# Shaping a minibinder for a Knr4/Smi1-like protein

The surface this binder covers combines one face of a helix with neighboring loops, where aromatic side chains lie among charged groups and exposed backbone. It belongs to a Knr4/Smi1-like domain-containing protein from Dactylosporangium. All structures and binding outcomes here are computed, and none has been measured.

Target sequence: MEQDSVIYHVAEDLSRGKPRGNTRLPGSGPARSRRIDDRNRRYSDPVDPAAFDALAEPFLRKAAEWAAREGFTTIDRYTCTPEVIARVEAQMGVTFPEQYKAFMTRYGGGMFGYLELFRPVDPDAPETDLDIRSENDLEFPDRDFIAVAPVGTGDYWGFPVTDGRCHEQIWFHFHDGYERKLVAADFLEFVAEHGLKSSSDRALELRNQ

Starting binder, 69 residues: MKKKFLEKFDKMPRSKFLKELRDAVIEMIENGEDLGGISKKELEYLLNMDDDDDEFQELFLRKVIRRVF

Folding the sequences together gives this model.
């Protein structure tokens, strides 16, 4: 119960503080009006890394308790160094968002809550699973989108790319319609909302998927 | 197969899903297929776990699906 409440409150805090892009914020009217205007891209203040750390700590503690009790883990910690990240950026011809790079050095990719995150892998290392370069070479070779996680349906979450720069926002990419839908203003909001969902009510989880 | 199980996860009762997942894993074992994405401890837990409503049991099942299939 407390974990769910903390997650909800922190996620709301993490999503506030809204410097808007050139797309003007909709929502001068009722909820229906806001829904119509939400088709436009939106921006908000970046999630504070310290706030994300506080949100993630109870989850990581419970994961450690599980691992101690059961003798195996439910999360991965595929971390990488800033130097490896820079080499991957150079090899892919993109610049990742700062939040993504910070996450990958501190928490790492792989299984993280309800997400399976691709991660930067040293270009000189043997081929390995969840390598962000390999996955994107296959699925998004034009570098107009950098997928960071499979949805599990053939769709992907990821960053749009302009002139080699990944945007901060996470978008949902539909595999069969070439459509994209805004999901989160930044990577840490995305991980907080989609990776660290409330854990206390499986019925809510099932209804939300 | 991965996509199939992840989609089914949200569409059926947990006990039925767990049975289908176990049956698929057992068939892989009987066919000599490699379950290299999970350990012996994880396999033993999968085959013996109760259908409790535990967040980390769900995360474990998602790990199995992603690593094995």
């Amino acid at each position: 119960m407390e974990q769910d409440s903390v997650i909800y409150h922190v996620a709301e805090d993490l999503s506030r503080g809204k410097p808007r892009g050139n797309t003007r914020l909709p929502g001068s009217g009722p909820a229906r009006s806001r829904r119509i205007d939400d088709r436009n891209r939106r921006y908000s203040d970046p999630v504070d890394p310290a706030a994300f750390d506080a949100l993630a700590e109870p989850f990581l503690r419970k994961a450690a308790e599980w691992a101690a009790r059961e003798g195996f883990t439910t999360i991965d910690r595929y971390t990488c160094t800033p130097e490896v990240i820079a080499r991957v950026e150079a090899q892919m011809g993109v610049t990742f968002p700062e939040q993504y790079k910070a996450f990958m050095t501190r928490y790492g990719g792989g299984m993280f809550g309800y997400l399976e995150l691709f991660r930067p892998v040293d270009p000189d290392a043997p081929e390995t699973d969840l390598d962000i370069r390999s996955e994107n070479d296959l699925e998004f070779p034009d570098r107009d989108f950098i997928a960071v996680a499979p949805v599990g349906t053939g769709d992907y979450w990821g960053f749009p790319v302009t002139d080699g720069r990944c945007h901060e926002q996470i978008w949902f990419h539909f595999h069969d319609g070439y459509e994209r839908k805004l999901v989160a203003a930044d990577f840490l909001e995305f991980v907080a909302e989609h990776g660290l969902k409330s854990s206390s009510d499986r019925a809510l989880e099932l209804r939300n998927q | 197969m991965k996509k199939k199980f992840l989609e089914k996860f949200d569409k059926m009762p947990r006990s039925k899903f767990l049975k289908e997942l176990r049956d698929a894993v057992i068939e892989m074992i009987e066919n000599g297929e490699d379950l290299g994405g999970i350990s012996k401890k994880e396999l033993e837990y999968l085959l013996n776990m109760d259908d409790d409503d535990d967040e980390f049991q769900e995360l474990f099942l998602r790990k199995v699906i992603r690593r094995v299939f």

Each candidate makes replacements in the best binder so far, called the template.

## K3R/D10N

In binder helix 1, K3 rests against target T153, while D10 has no steady partner. Assume K3R/D10N is introduced: is binding predicted to drop?

No, it is predicted to stay about level, and the template stands. R3 still touches T153 and adds a hydrogen bond to its backbone, while N10 stays free. An extra hydrogen bond need not bring a net gain.

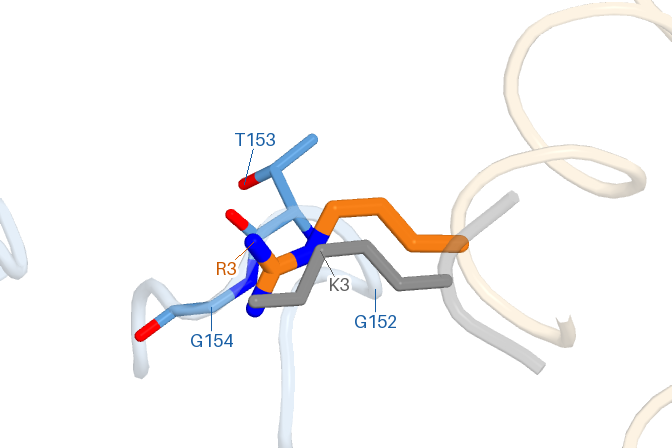
K3R beside target G152, T153 and G154, with the old side chain gray, the new one orange and target residues blue. In every panel, a dashed line is a polar contact in that particular model; only those that persist from model to model count as bonds in the text.

## K41E/Y45I/E58D

In binder helix 3, K41 touches target G71, and Y45 lies against target W66, E70 and F72. In helix 4, E58 meets target Y114. Would K41E/Y45I/E58D make the binder better?

Probably not; predicted binding is far worse. The binder shifts, I45 reaches only E70, and E41 and D58 merely graze their partners. Lost aromatic packing is a plausible cause, though the three effects cannot be separated.

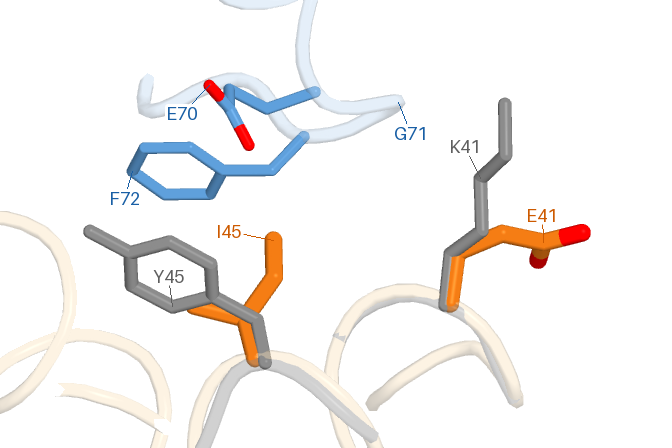
Y45I and K41E near target E70, G71 and F72, with the old binder overlaid on the new pose.

## F9V/K63R/R67H

Binder F9 has no steady contact. In helix 4, K63 hydrogen-bonds to the backbone of target T73, while R67 forms a salt bridge with target D76 and a hydrogen bond with Y78. Does binding rise after F9V/K63R/R67H?

No, it is predicted to fall. In a shifted pose, R63 keeps the backbone bond and gains target T74 and D76, but H67 loses steady contact. Histidine is shorter and mostly uncharged, which may suit this acidic area poorly.

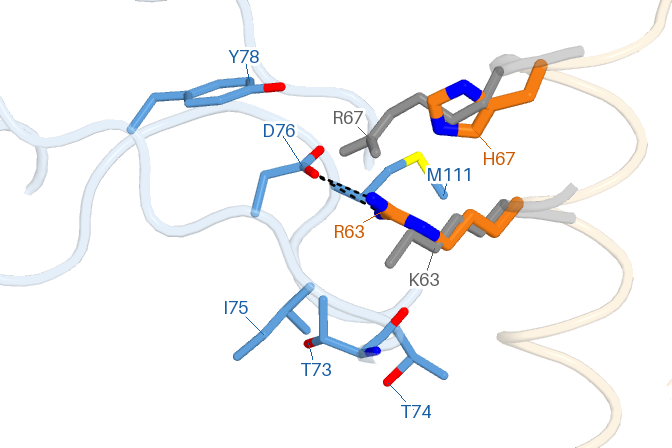
K63R and R67H with target T73, T74, D76, Y78 and M111.

## K41R/R67F

Binder K41 sits against target G71, and R67 engages target D76 and Y78. Is K41R/R67F likely to strengthen binding?

No, it is expected to weaken it. As the binder moves, R41 gains a salt bridge and a backbone hydrogen bond with target E70 and touches F72. F67 trades its polar partners for target M111. Losing the positive charge at 67 may outweigh those gains.

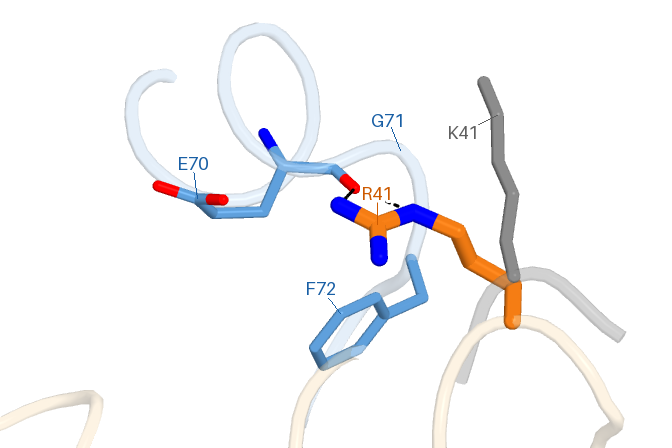
K41R beside target E70, G71 and F72.

## K3L/F56N

Binder K3 touches target T153, while F56, in helix 4, nestles among target F59, K62, A63, W66 and T74. It is a basic question, but what does K3L/F56N do to affinity?

It reduces predicted affinity. The pose changes, and although L3 adds target G152, N56 retains only W66. A small polar amide probably cannot fill the largely hydrophobic space that the ring occupies.

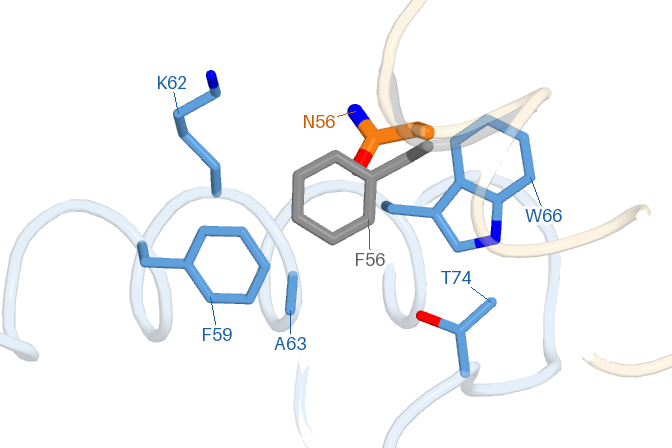
F56N among target F59, K62, A63, W66 and T74.

## D10Y/R14Q/E42Y

Binder D10 and R14, the latter in helix 2, lack steady contacts, while E42 in helix 3 leans on target F72. Suppose D10Y/R14Q/E42Y is introduced: is binding predicted to drop?

Yes, steeply. Y42 still meets F72, and the other two remain free, but the binder shifts, parting K41 from target G71 and F56 from target T74. A bulky ring at 42 may disturb the seating, though the contacts do not settle the cause.

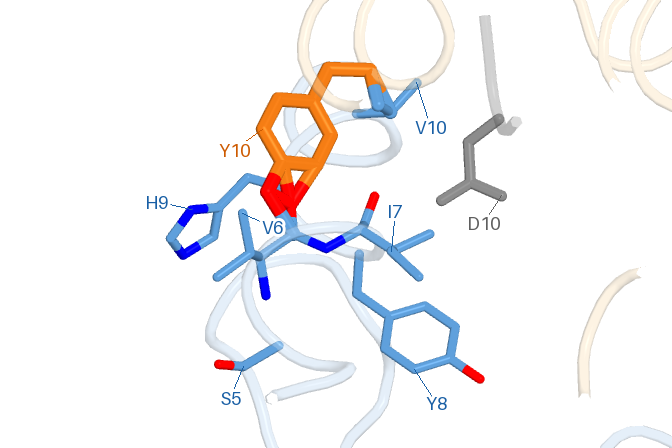
D10Y near target S5 through V10, with the old binder overlaid on the new pose.

## Y45F/F60L

Binder Y45 spans target W66, E70 and F72, and F60 in helix 4 also presses on F72. Would Y45F/F60L improve the binder?

Probably not; it looks far worse in the prediction. Both new residues keep the same partners, so the contacts explain little. Elsewhere, binder F56 loses target T74 and R67 loses target Y78. The tyrosine hydroxyl or the ring at 60 may support a precise fit.

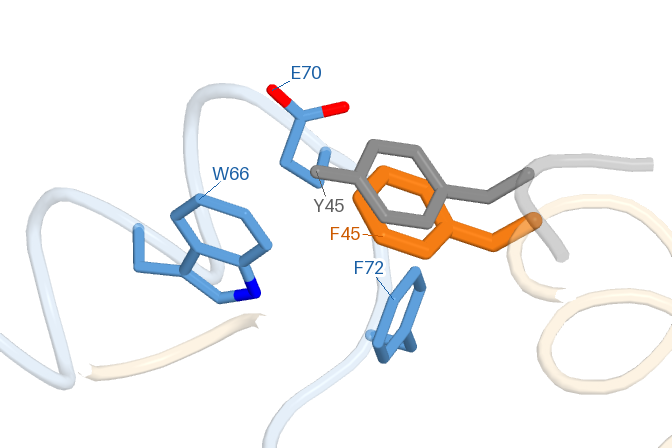
Y45F against target W66, E70 and F72.

## D10Y/K63H

Binder D10 has no steady partner, while K63 bonds to the backbone of target T73. Does binding rise after D10Y/K63H?

No, computed binding falls sharply. Y10 stays free, and H63 touches target M111 but loses the backbone bond. Binder R67 also loses target D76 and Y78. Histidine probably lacks the reach of lysine.

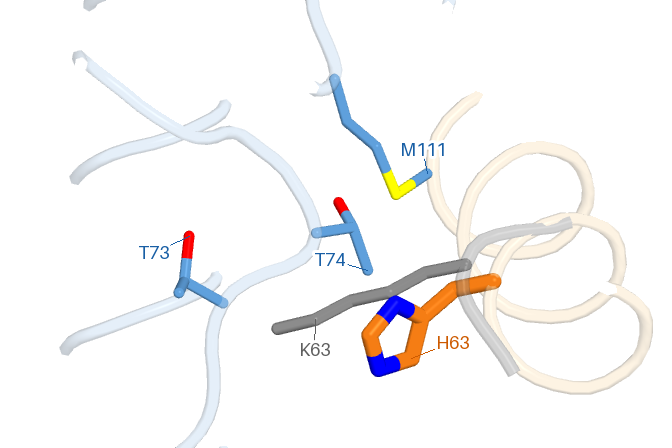
K63H near target T73, T74 and M111.

## E42K/D54S/F60Y

Binder E42 and F60 both contact target F72, while D54, in a loop, brushes target W66. Is E42K/D54S/F60Y likely to strengthen binding?

No, it is predicted to weaken it greatly. No reliable arrangement of the complex emerges, so new contacts cannot be described. The charge reversal at 42, the lost charge at 54 and the added hydroxyl at 60 are all possible causes.

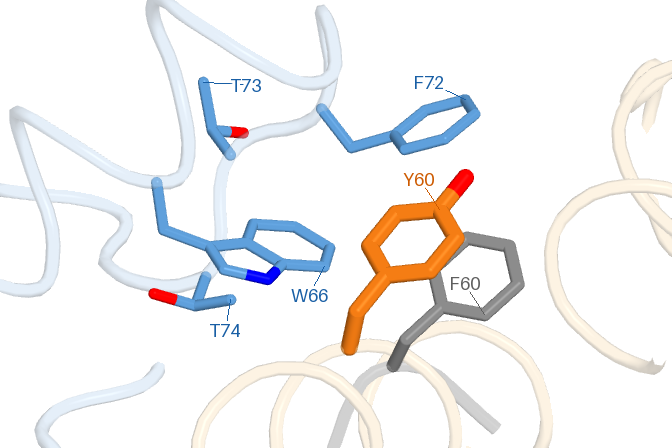
F60Y with target W66, F72, T73 and T74.

## D10Q/F56I

Binder D10 makes no lasting contact, whereas F56 meets target F59, K62, A63, W66 and T74. What does D10Q/F56I do to affinity?

It greatly reduces modelled affinity. Q10 only skims target S199, and I56 keeps just W66. Isoleucine is hydrophobic too, which suggests that this site also needs the size and flat shape of a ring.

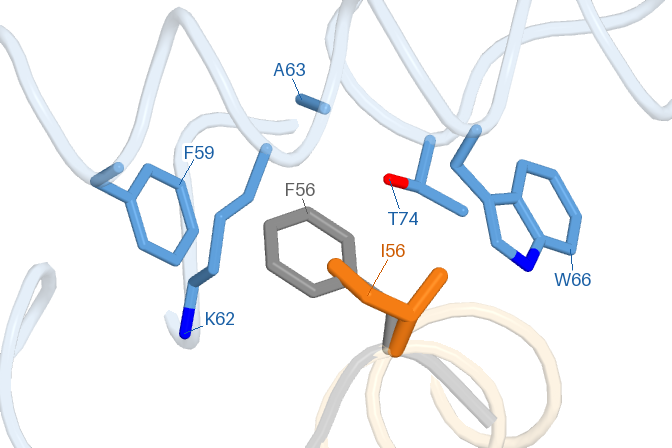
F56I among target F59, K62, A63, W66 and T74.

## R62F/R67K

In binder helix 4, R62 lies against target Y114, and R67 pairs with target D76 and Y78. Assume R62F/R67K is introduced: is binding predicted to drop?

No, it is predicted to rise, and this candidate becomes the template. In a shifted pose, F62 rests on Y114, while K67 touches target M111 and takes over the salt bridge to target E116 from binder R66. Binder E58 gains a hydrogen bond to Y114. Pairing two rings while keeping a positive charge at 67 may explain the gain, though neither replacement is tested alone.

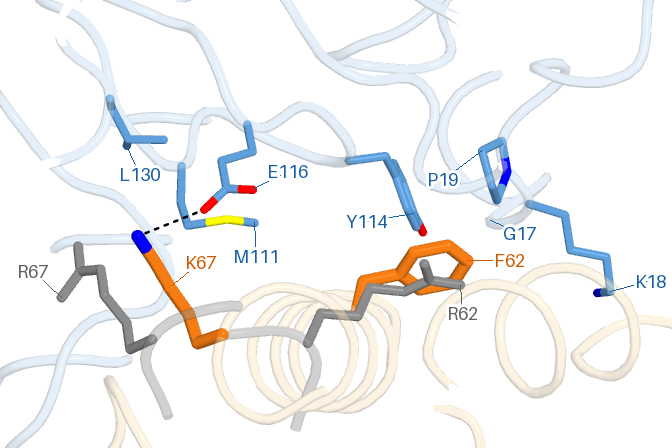
R67K and R62F with target residues including M111, Y114, E116 and L130.

## F9Q/E42I

In the new template, F9 has no steady contact and E42 touches target F72. Would F9Q/E42I make the binder better?

Probably not; predicted binding is much worse. Q9 reaches target Y114 and I42 keeps F72, but the binder moves, and its R66 loses a hydrogen bond to the Y114 backbone. F9 may support the binder's fold, or E42 may help orient helix 3; the contacts leave this open.

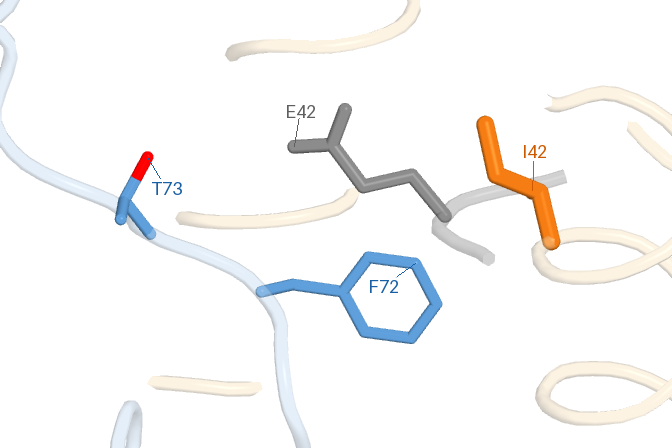
E42I beside target F72 and T73.

## L59I/R66M

In binder helix 4, L59 touches target F59, G113 and Y114. Binder R66 lies along target M111 and E116 and bonds to the backbone of Y114 and V151. Does binding rise after L59I/R66M?

Yes, it is predicted to rise, and both replacements join the template. I59 keeps G113 and Y114, while M66 keeps M111 and E116 without the hydrogen bonds. The pose adjusts, bringing binder F9 onto Y114 and binder D54 into a salt bridge with target R69. Methionine may preserve the packing without the cost of partly burying a charge, though I59 could also contribute.

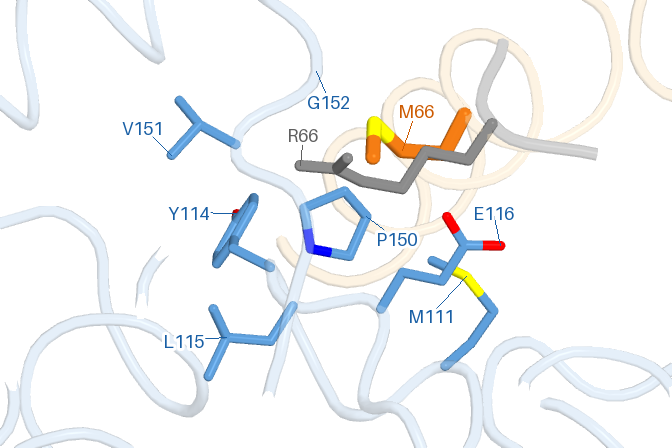
R66M with target residues including M111, Y114, E116 and V151.

## E7K/E58R/F62R

Binder E7, in helix 1, has no steady partner. E58 hydrogen-bonds to target Y114, and F62 now covers target M111, Y114 and L115. Is E7K/E58R/F62R likely to strengthen binding?

No, it is expected to weaken it. R58 loses the hydrogen bond, and R62 bonds to the Y114 backbone but gives up M111 and L115. The binder shifts and loses salt bridges to target K62 and R69. This hydrophobic patch seems to suit phenylalanine better, although the added positive charge may also matter.

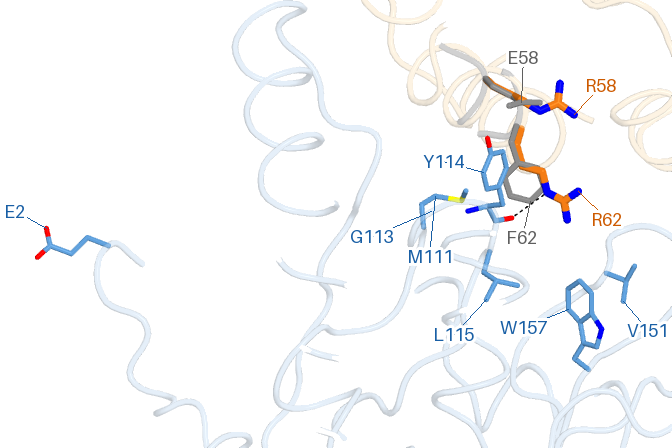
F62R and E58R with target residues including M111, G113, Y114 and L115.

## R14T/L18I/E58S

In binder helix 2, R14 and L18 make no steady target contact, while E58 in helix 4 touches and hydrogen-bonds to target Y114. Simply put, what does R14T/L18I/E58S do to affinity?

It raises predicted affinity, and all three replacements enter the template. S58 keeps both interactions with Y114, while T14 and I18 remain off the interface. The contacts do not explain the gain. Serine may make the same bond with less flexibility to lose, or helix 2 may settle better.

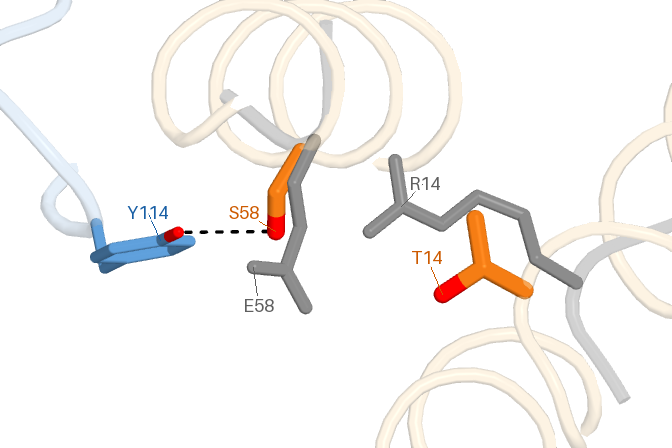
E58S and R14T, with target Y114.

## F56D/M66N

Binder F56 sits among target F59, K62, A63 and W66, and M66 lies against target M111 and E116. Suppose F56D/M66N is introduced: is binding predicted to drop?

Yes, it is predicted to drop, so the template stands. D56 retains only target W66. N66 keeps its partners, but the salt bridges from binder D54 to target R69 and from binder K67 to target E116 disappear. Removing the ring at 56 again looks costly, though N66 may share the blame.

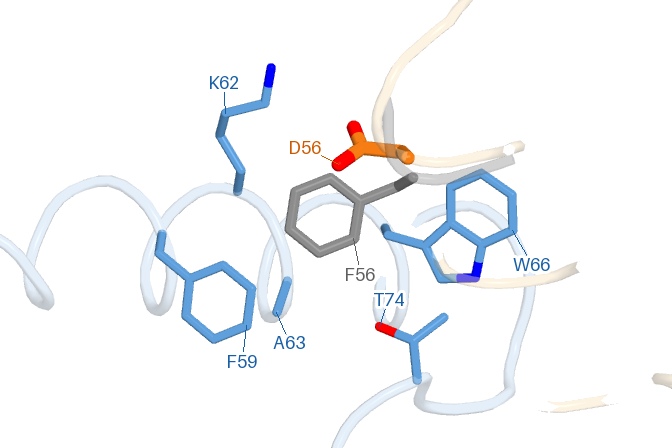
F56D among target F59, K62, A63, W66 and T74.

## What this target wants from a binder

The best design carries R14T/L18I/E58S/L59I/R62F/R66M/R67K. It is predicted to bind far better than the starting binder, and its interface is modelled with confidence.

Final sequence: MKKKFLEKFDKMPTSKFIKELRDAVIEMIENGEDLGGISKKELEYLLNMDDDDDEFQSIFLFKVIMKVF

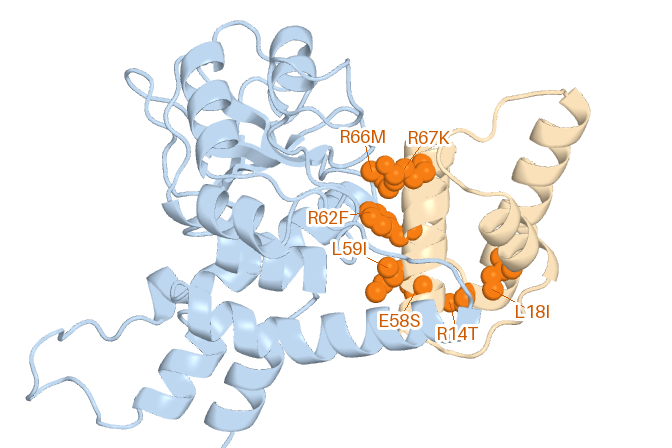
The whole final complex, with the target pale blue, the binder pale orange and side chains that differ from the start as orange spheres.

Binder helix 4 carries most of the interface. Because replacements come in groups, the preferences at single positions are inferences. The predictions favor aromatic rings at binder 56, against the target helix around W66, and at binder 62, against target M111, Y114 and L115. They also favor keeping binder E42, Y45 and F60 around target F72.

Near target Y114, the favored combination is a small hydrogen-bonding serine at binder 58 with hydrophobic isoleucine at 59 and methionine at 66. Lysine suits binder 63, where it reaches the backbone of target T73, and 67, where it pairs with target E116 and D129.

The predictions argue against nonaromatic residues at binder 56, against removing the positive charge at 63 or 67, and against disturbing 42, 45 or 60, even with replacements that look conservative.